# Fitting a helical minibinder to a mixed polar and nonpolar site on SCO1/SenC

How can a small helical protein cover a nonpolar patch that is interrupted by hydroxyls and exposed backbone, and bordered by charges of both signs? Burying carbon is generally favorable, but polar groups that lose their water need new partners. That was the problem at this site on the electron transporter SCO1/SenC from Alsobacter metallidurans. All structures and outcomes here were computed, and none came from an assay.

Target sequence: MLLLVSSGNPPQLQARAKLDPSFEAIDQNGRRVTERTFQGKPSAWFFGFTHCPDVCPTTLQQLTTSLDQLGEDAKKLTVVFVTVDPERDTPAILKEYMESFHPSIVALSPSAKDLNAIVKGFAAYYAKVPQTEGYTMEHSSLVILRAADGTFAGTIDQHEQAETARAKLQRLGRG

Starting binder, 67 residues: DDLEKEFKKAIKKFPEYKEELEDFYKLIFNQKGWKKQKKKIKQIIKYLKNGDVEKAFELANEVIEEQ

Predicted complex (target, then binder):
Amino acid sequence: MLLLVSSGNPPQLQARAKLDPSFEAIDQNGRRVTERTFQGKPSAWFFGFTHCPDVCPTTLQQLTTSLDQLGEDAKKLTVVFVTVDPERDTPAILKEYMESFHPSIVALSPSAKDLNAIVKGFAAYYAKVPQTEGYTMEHSSLVILRAADGTFAGTIDQHEQAETARAKLQRLGRG
Amino acid sequence: DDLEKEFKKAIKKFPEYKEELEDFYKLIFNQKGWKKQKKKIKQIIKYLKNGDVEKAFELANEVIEEQ
Repeated sequence: MLLLVSSGNPPQLQARAKLDPSFEAIDQNGRRVTERTFQGKPSAWFFGFTHCPDVCPTTLQQLTTSLDQLGEDAKKLTVVFVTVDPERDTPAILKEYMESFHPSIVALSPSAKDLNAIVKGFAAYYAKVPQTEGYTMEHSSLVILRAADGTFAGTIDQHEQAETARAKLQRLGRG
Repeated sequence: DDLEKEFKKAIKKFPEYKEELEDFYKLIFNQKGWKKQKKKIKQIIKYLKNGDVEKAFELANEVIEEQ
């Protein structure tokens, strides 16, 4: 019988929410990926689009800075940018857009059906918002963290302190 | 929204779980579909108010999965 009692520690969750939607998408290099591409390795997921004027490039730059600070630990996780506007954000457009950010970030352009599956599976959202000319997209501003076993592992929001964001990504990668 | 504010207030009672509870709060209310689960969210808040943190975590994970 174990005599170790950890009365001061938080209880360990017996089950954690699964963030494991089934999907297909095309990455910025024109390669087909599925949910299996990301299984077995922790990942961080951000939903945005290239026509987003501020929050998306700011978040991607924060992620880039964090990945640079992680050094070799950056290889222990995958950061994924999913466009919520695949109609305008083709794989080629995403490839050009991602040149300003960390080269390891994977950018995905799914079909509308697959986008809805991904968004639902990660408990995120998006909506097309008409404007006088064209449209913009409302979307989740969170970076959603997924452990190697596919379970919810935390969040990073745009107001997170840089030290906390880096520490969350380091813990996510070391599992 | 009043339910969102109640949730945020309830998690502040547990500084030892601050990071985990804040992550649940942010993810649950980040999605537009949370209003379909108001009954469960009210129950999470009740568990937190009663000190039943394990039940609160379990139900919060259920809410996240049932998008």

In the starting model, the binder's second helix lay across target strands near Leu142, Ile144 and Thr155, while its fourth helix met the target loop around Ala17. Each candidate was made from the best design so far, called the working design, and compared with it.

## Candidate 1: E54A

Binder Glu54, in the fourth helix, had no lasting contact with the target. Trimming it to alanine was predicted to diminish binding greatly, and the mutation was dropped. The variant could not be placed on the target reliably. The contacts did not explain this, though an effect on the binder's fold or overall charge was conceivable.

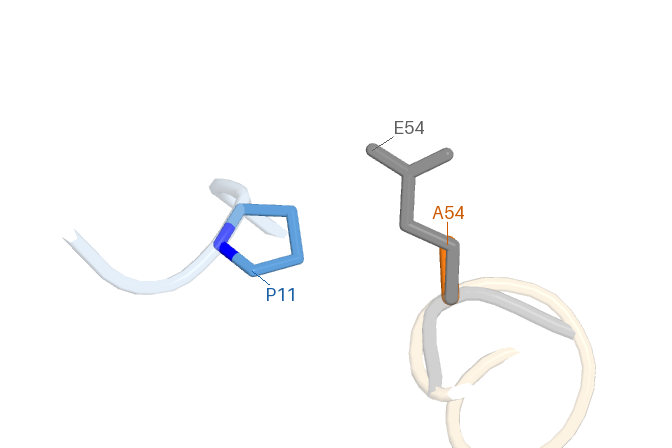
E54A laid onto the earlier pose near target Pro11, with the old side chain gray, the new one orange and target residues blue. Dashes in these pictures mark polar contacts in a single prediction; some don't hold up in repeat predictions, and the text doesn't count them.

## Candidate 2: N30V

Valine replaced binder Asn30, a second-helix residue that hydrogen-bonded to target Ser140 and rested against Leu142. The candidate scored below the working design. Val30 leaned on target Tyr125 instead, and although binder Gln31 gained a hydrogen bond to the target's Ala124 backbone, some packing elsewhere disappeared. Losing a polar group beside Ser140 may have been the cost.

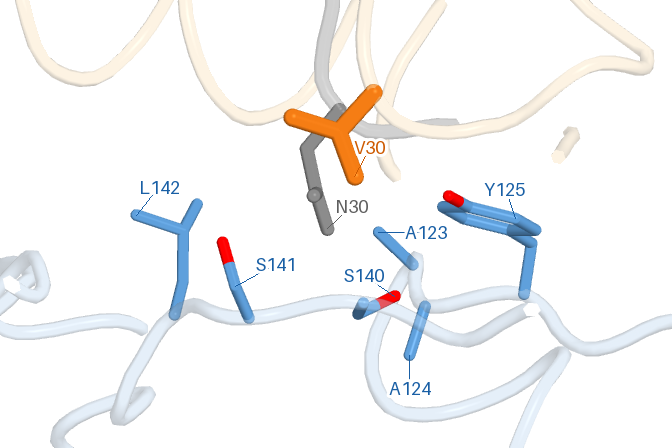
N30V beside target Tyr125, Ser140, Ser141 and Leu142.

## Candidate 3: E54M and N61T

Binder Glu54 became methionine, and Asn61 became threonine. Only Asn61 had steady partners, lying against target Arg16 and Ala17 and hydrogen-bonding to the latter's backbone. The pair was expected to reduce affinity sharply. No dependable binding arrangement emerged. Threonine might have been too short to reach that backbone, but its effect could not be separated from that of E54M.

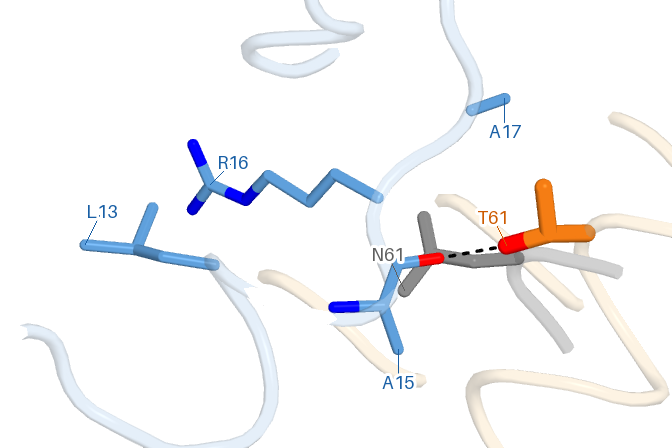
N61T near target Leu13, Ala15, Arg16 and Ala17.

## Candidate 4: E54L and E58I

Two glutamates on the binder's fourth helix, neither in sustained contact with the target, became leucine and isoleucine. This was expected to hurt binding, so the starting sequence remained the working design. Leu54 found no regular partner, and Ile58 only grazed target Gln14. The binder had apparently given up surface charge and buried little in return.

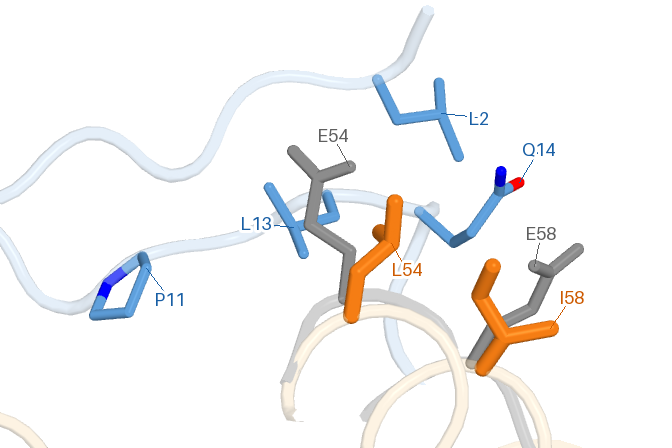
E54L and E58I with target Leu2, Pro11, Leu13 and Gln14.

## Candidate 5: F24M

Binder Phe24, on the second helix, sat against target Phe152 and was changed to methionine. The result scored far below the working design. Met24 made no persistent target contact, binder Asp23 lost its salt bridge to target Lys168, and binder Leu27 came off target Ala123. A rigid ring probably seated this helix better than a flexible chain could.

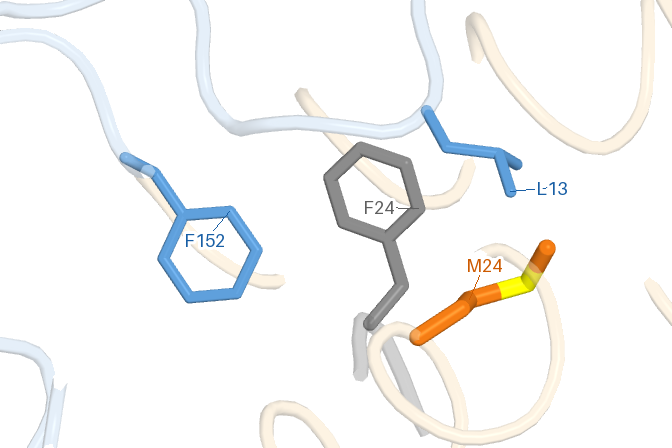
F24M beside target Leu13 and Phe152.

## Candidate 6: K26R

Arginine replaced binder Lys26, which reached from the second helix over target Leu142 and formed salt bridges with Asp157 and Glu160. The mutation was predicted to boost binding and entered the working design.

Arg26 still touched Leu142 and Asp157, kept the Glu160 salt bridge and added a hydrogen bond to target Thr155. Its broad guanidinium group can donate hydrogen bonds in several directions, which plausibly outweighed the nearby positive charge of target Lys168.

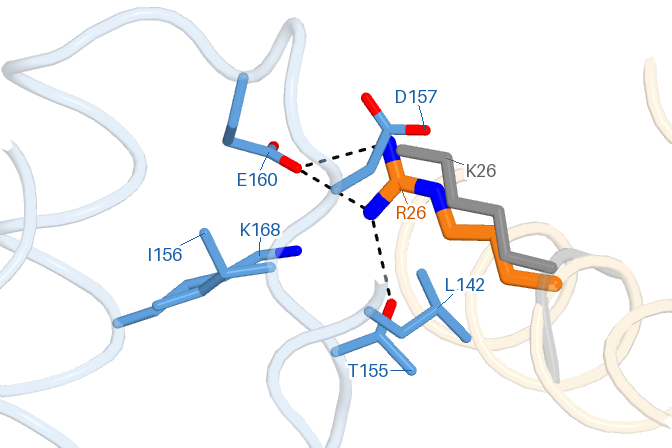
K26R among target Leu142, Thr155, Asp157, Glu160 and Lys168.

## Candidate 7: Q31S

Binder Gln31, in the loop after the second helix, rested on target Ala123 and was shortened to serine. This candidate scored above the working design and replaced it. Ser31 only brushed target Ala123, Ala124 and Tyr125, so new contacts hardly explained the gain. A small residue may simply have fitted the turn more easily.

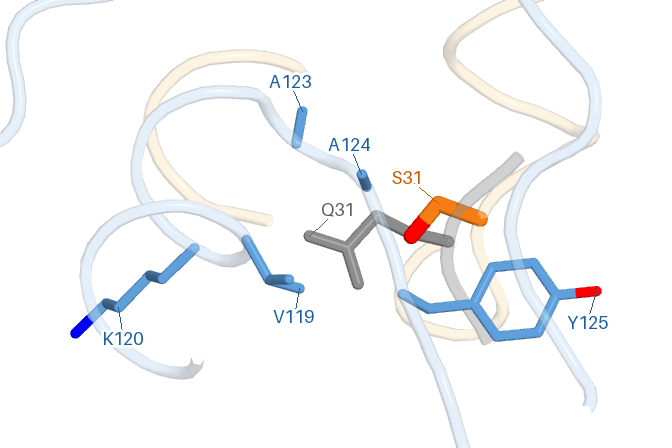
Q31S next to target Ala123, Ala124 and Tyr125.

## Candidate 8: E6K and N30E

Binder Glu6, on the first helix and without a target partner, became lysine. Asn30, which by now touched only target Leu142, became glutamate. Together they were expected to enhance affinity, and both were kept.

Glu30 settled against target Tyr125, Ser140 and Leu142, hydrogen-bonding to the backbones of Ser141 and Leu142 and to the Ser141 side chain. Binder Arg26 lost its packing against target Thr155, and Lys6 stayed out of the interface. A carboxylate suits backbone NH groups and hydroxyls, making N30E the likelier contributor, though it was not introduced alone.

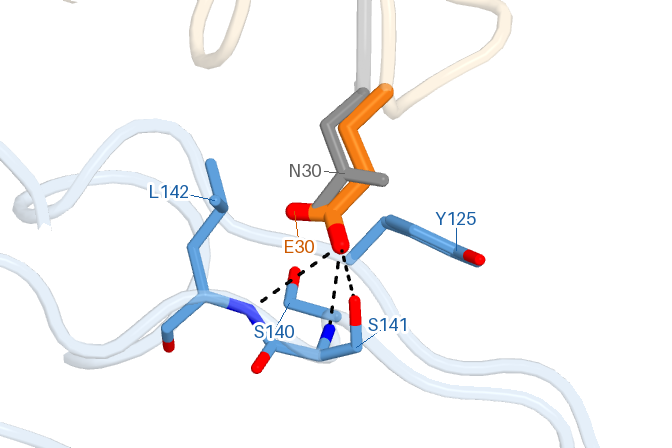
N30E with target Tyr125, Ser140, Ser141 and Leu142.

## Candidate 9: E30L

Leucine then replaced binder Glu30, the hydrogen-bond partner of target Ser141 and Leu142. Predicted binding diminished steeply. Leu30 retained only a contact with Leu142. Since a hydrocarbon side chain cannot accept hydrogen bonds, this single mutation supported the idea that the target loop rewarded polar interactions more than bulk.

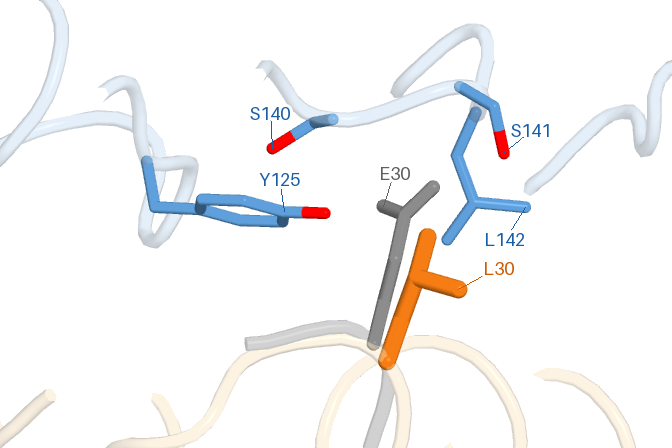
E30L facing target Tyr125 and the Ser140 to Leu142 loop.

## Candidate 10: E54K, N61L and E65Y

Three positions on the binder's fourth helix changed together. Glu54 had no regular partner, whereas Asn61 and Glu65 lay against target Ala17 and hydrogen-bonded to the backbones of Ala17 and Lys18, respectively. The combination was expected to hurt binding badly, and the model gave no trustworthy placement. Disrupting those backbone bonds was a possible cause, but so was replacing Glu54.

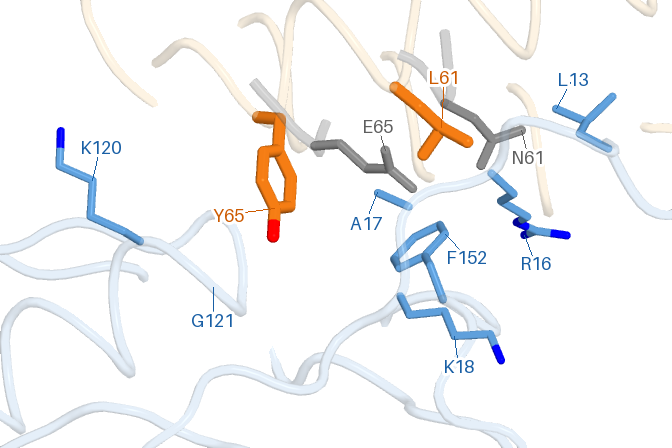
N61L and E65Y near target Arg16, Ala17, Lys18 and Phe152.

## Candidate 11: D23R

Binder Asp23, in the second helix, lay against target Phe152, Gly154 and Thr155. It hydrogen-bonded to the backbone and side chain of Thr155 and paired with target Lys168. With arginine in its place, the candidate scored far below the working design.

The binder adopted a different pose, with Arg23 forming a salt bridge to target Asp157 and a hydrogen bond to the His159 backbone. A long cation presumably could not occupy the site beside Lys168, and its new contacts did not appear to compensate.

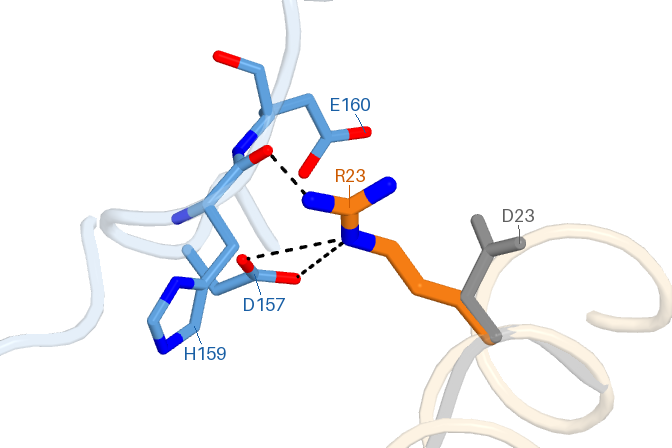
D23R with target Asp157, His159 and Glu160, the old binder laid onto the new pose.

## Candidate 12: E30N and S31Y

Binder Glu30, bonded to target Ser141 and Leu142, reverted to asparagine, while Ser31, now resting on target Tyr125, became tyrosine. The pair was expected to reduce affinity. Asn30 touched target Ser140 and Leu142 without hydrogen bonding, and Tyr31 merely skimmed Ala123 through Tyr125. Binder Lys32 regained contacts with target Tyr125 and Glu138. The missing Glu30 bonds seemed a likely cause, although the larger residue at 31 may have contributed.

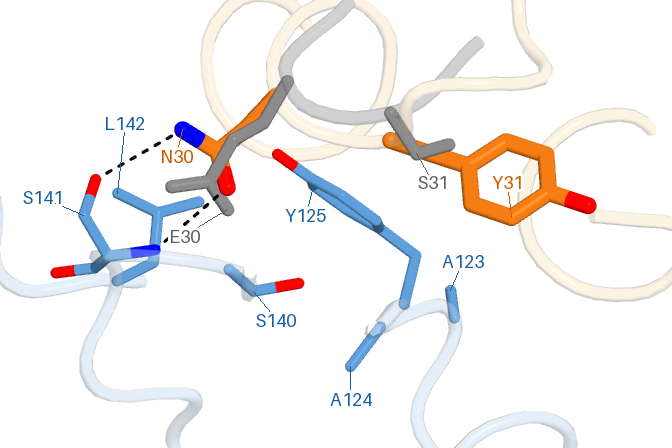
E30N and S31Y beside target Ala123 to Tyr125 and Ser140 to Leu142.

## Candidate 13: D23E

Changing binder Asp23 to glutamate kept the charge facing target Thr155 and Lys168 and added one methylene. This was predicted to diminish binding severely. The binder's position became uncertain, leaving no new contacts to interpret. Charge alone was apparently insufficient, and the carboxylate probably had to sit at aspartate's distance from the helix.

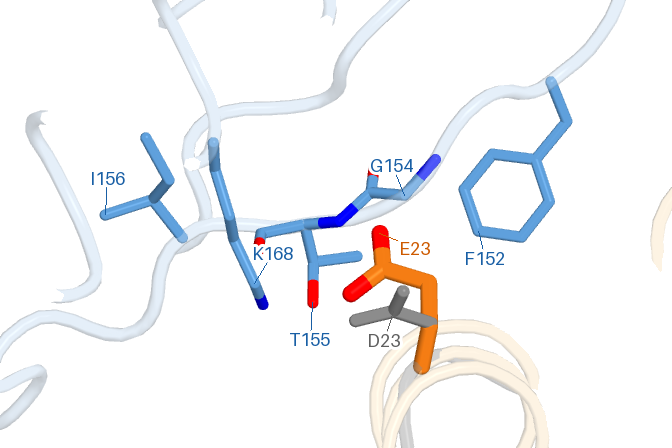
D23E laid onto the earlier pose, near target Phe152, Gly154, Thr155 and Lys168.

## Candidate 14: F24Y, Y25F and K42R

Neighboring aromatics on the binder's second helix swapped identities, and Lys42 on the third became arginine. Only Phe24 had a steady target partner, Phe152. The set was expected to help binding, and all three mutations were carried forward.

Tyr24 kept the Phe152 contact, consistent with a preference for a ring there, while Phe25 and Arg42 stayed outside the interface. The contacts did not account for the gain, and no single mutation could be credited.

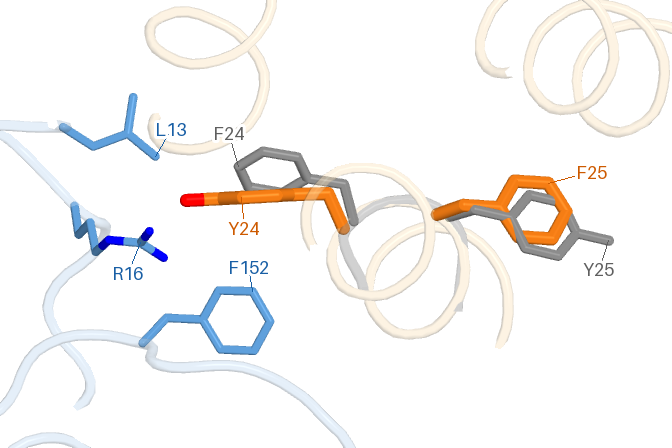
F24Y and Y25F with target Leu13, Arg16 and Phe152.

## Candidate 15: D23I

Isoleucine replaced binder Asp23, which still bonded to target Thr155 and Lys168. Expected affinity was greatly reduced. The binder shifted to another pose, where Ile23 lay against target Ala123 and Phe152. Taken with the arginine and glutamate results, this suggested that the original pose depended on a short, acidic side chain.

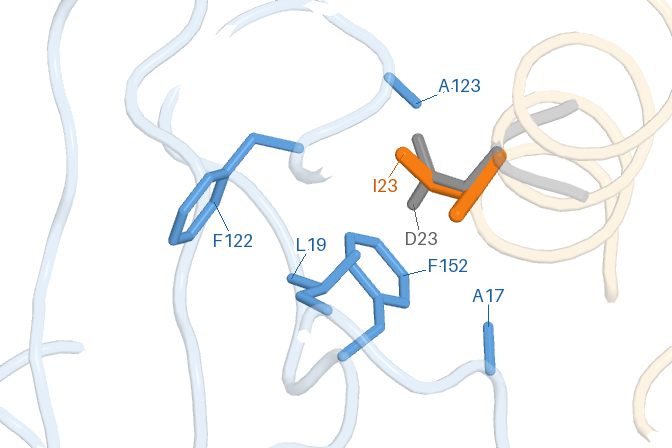
D23I near target Phe122, Ala123 and Phe152, the old binder laid onto the new pose.

## Candidate 16: R26V, E30N and S31Y

Valine replaced binder Arg26, then bonded to target Thr155, Asp157 and Glu160. Binder Glu30, at the target's Ser141 loop, became asparagine, and Ser31, against target Tyr125, became tyrosine. The candidate scored far below the working design.

Val26 and Asn30 touched only target Leu142, and Tyr31 lay on Tyr125. Elsewhere the binder gained packing against target Arg16 but lost some against Thr155 and Phe152. The drop exceeded that of E30N and S31Y alone, hinting at a cost for losing Arg26, although the working design had changed in between.

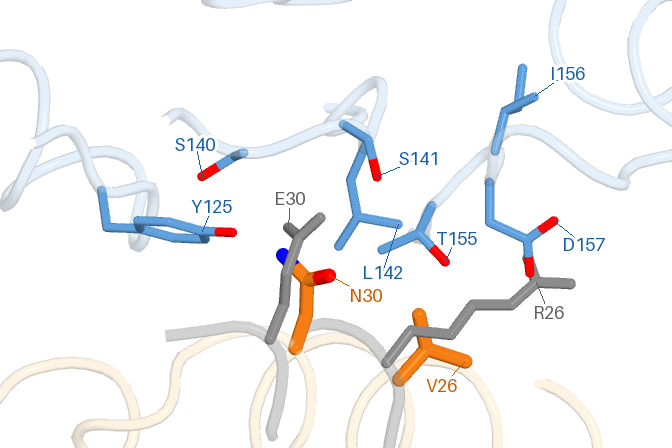
E30N and R26V among target Ser140, Ser141, Leu142, Thr155 and Asp157.

## The resulting design

Candidate 14 was the best overall and scored far above the start, with a confidently modelled interface. It carried E6K, F24Y, Y25F, K26R, N30E, Q31S and K42R.

Final sequence: DDLEKKFKKAIKKFPEYKEELEDYFRLIFESKGWKKQKKKIRQIIKYLKNGDVEKAFELANEVIEEQ

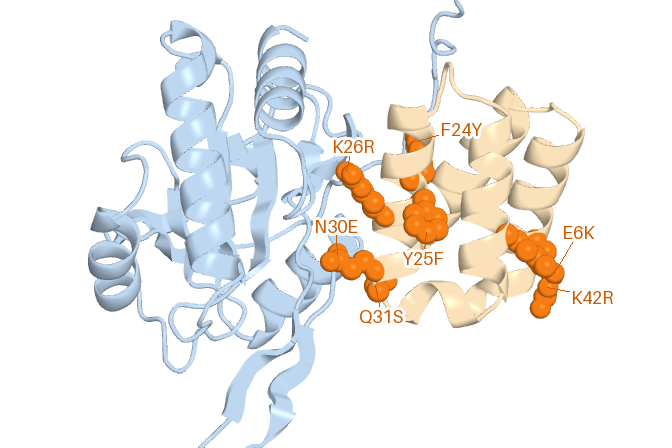
The whole final complex, with the target pale blue, the binder pale orange and side chains that differ from the start as orange spheres.

## What this target wanted from a binder

The predictions favored a second helix that combined nonpolar packing with precisely placed charges. On the binder, that meant aspartate at 23 for target Thr155 and Lys168, arginine at 26 for target Thr155, Asp157 and Glu160, and glutamate at 30 for the target backbone at Ser141 and Leu142. An aromatic ring was preferred at 24, against target Phe152, and a small serine at 31. Binder Leu27, never varied, covered target Ala123, Ile144 and Phe152.

On the binder's fourth helix, Phe57 and Ile64 supplied nonpolar contacts, while Asn61 and Glu65 hydrogen-bonded to the target backbone at Ala17 and Lys18, though none was tested alone. The predictions also favored keeping binder Glu54, since every candidate that replaced it scored lower, for reasons the contacts did not reveal.

They disfavored lengthening, neutralizing or reversing the acid at 23, exchanging the ring at 24 for methionine, and putting aliphatic residues at 30. Where this target offered backbone groups and hydroxyls, the models generally preferred a polar partner of matching reach.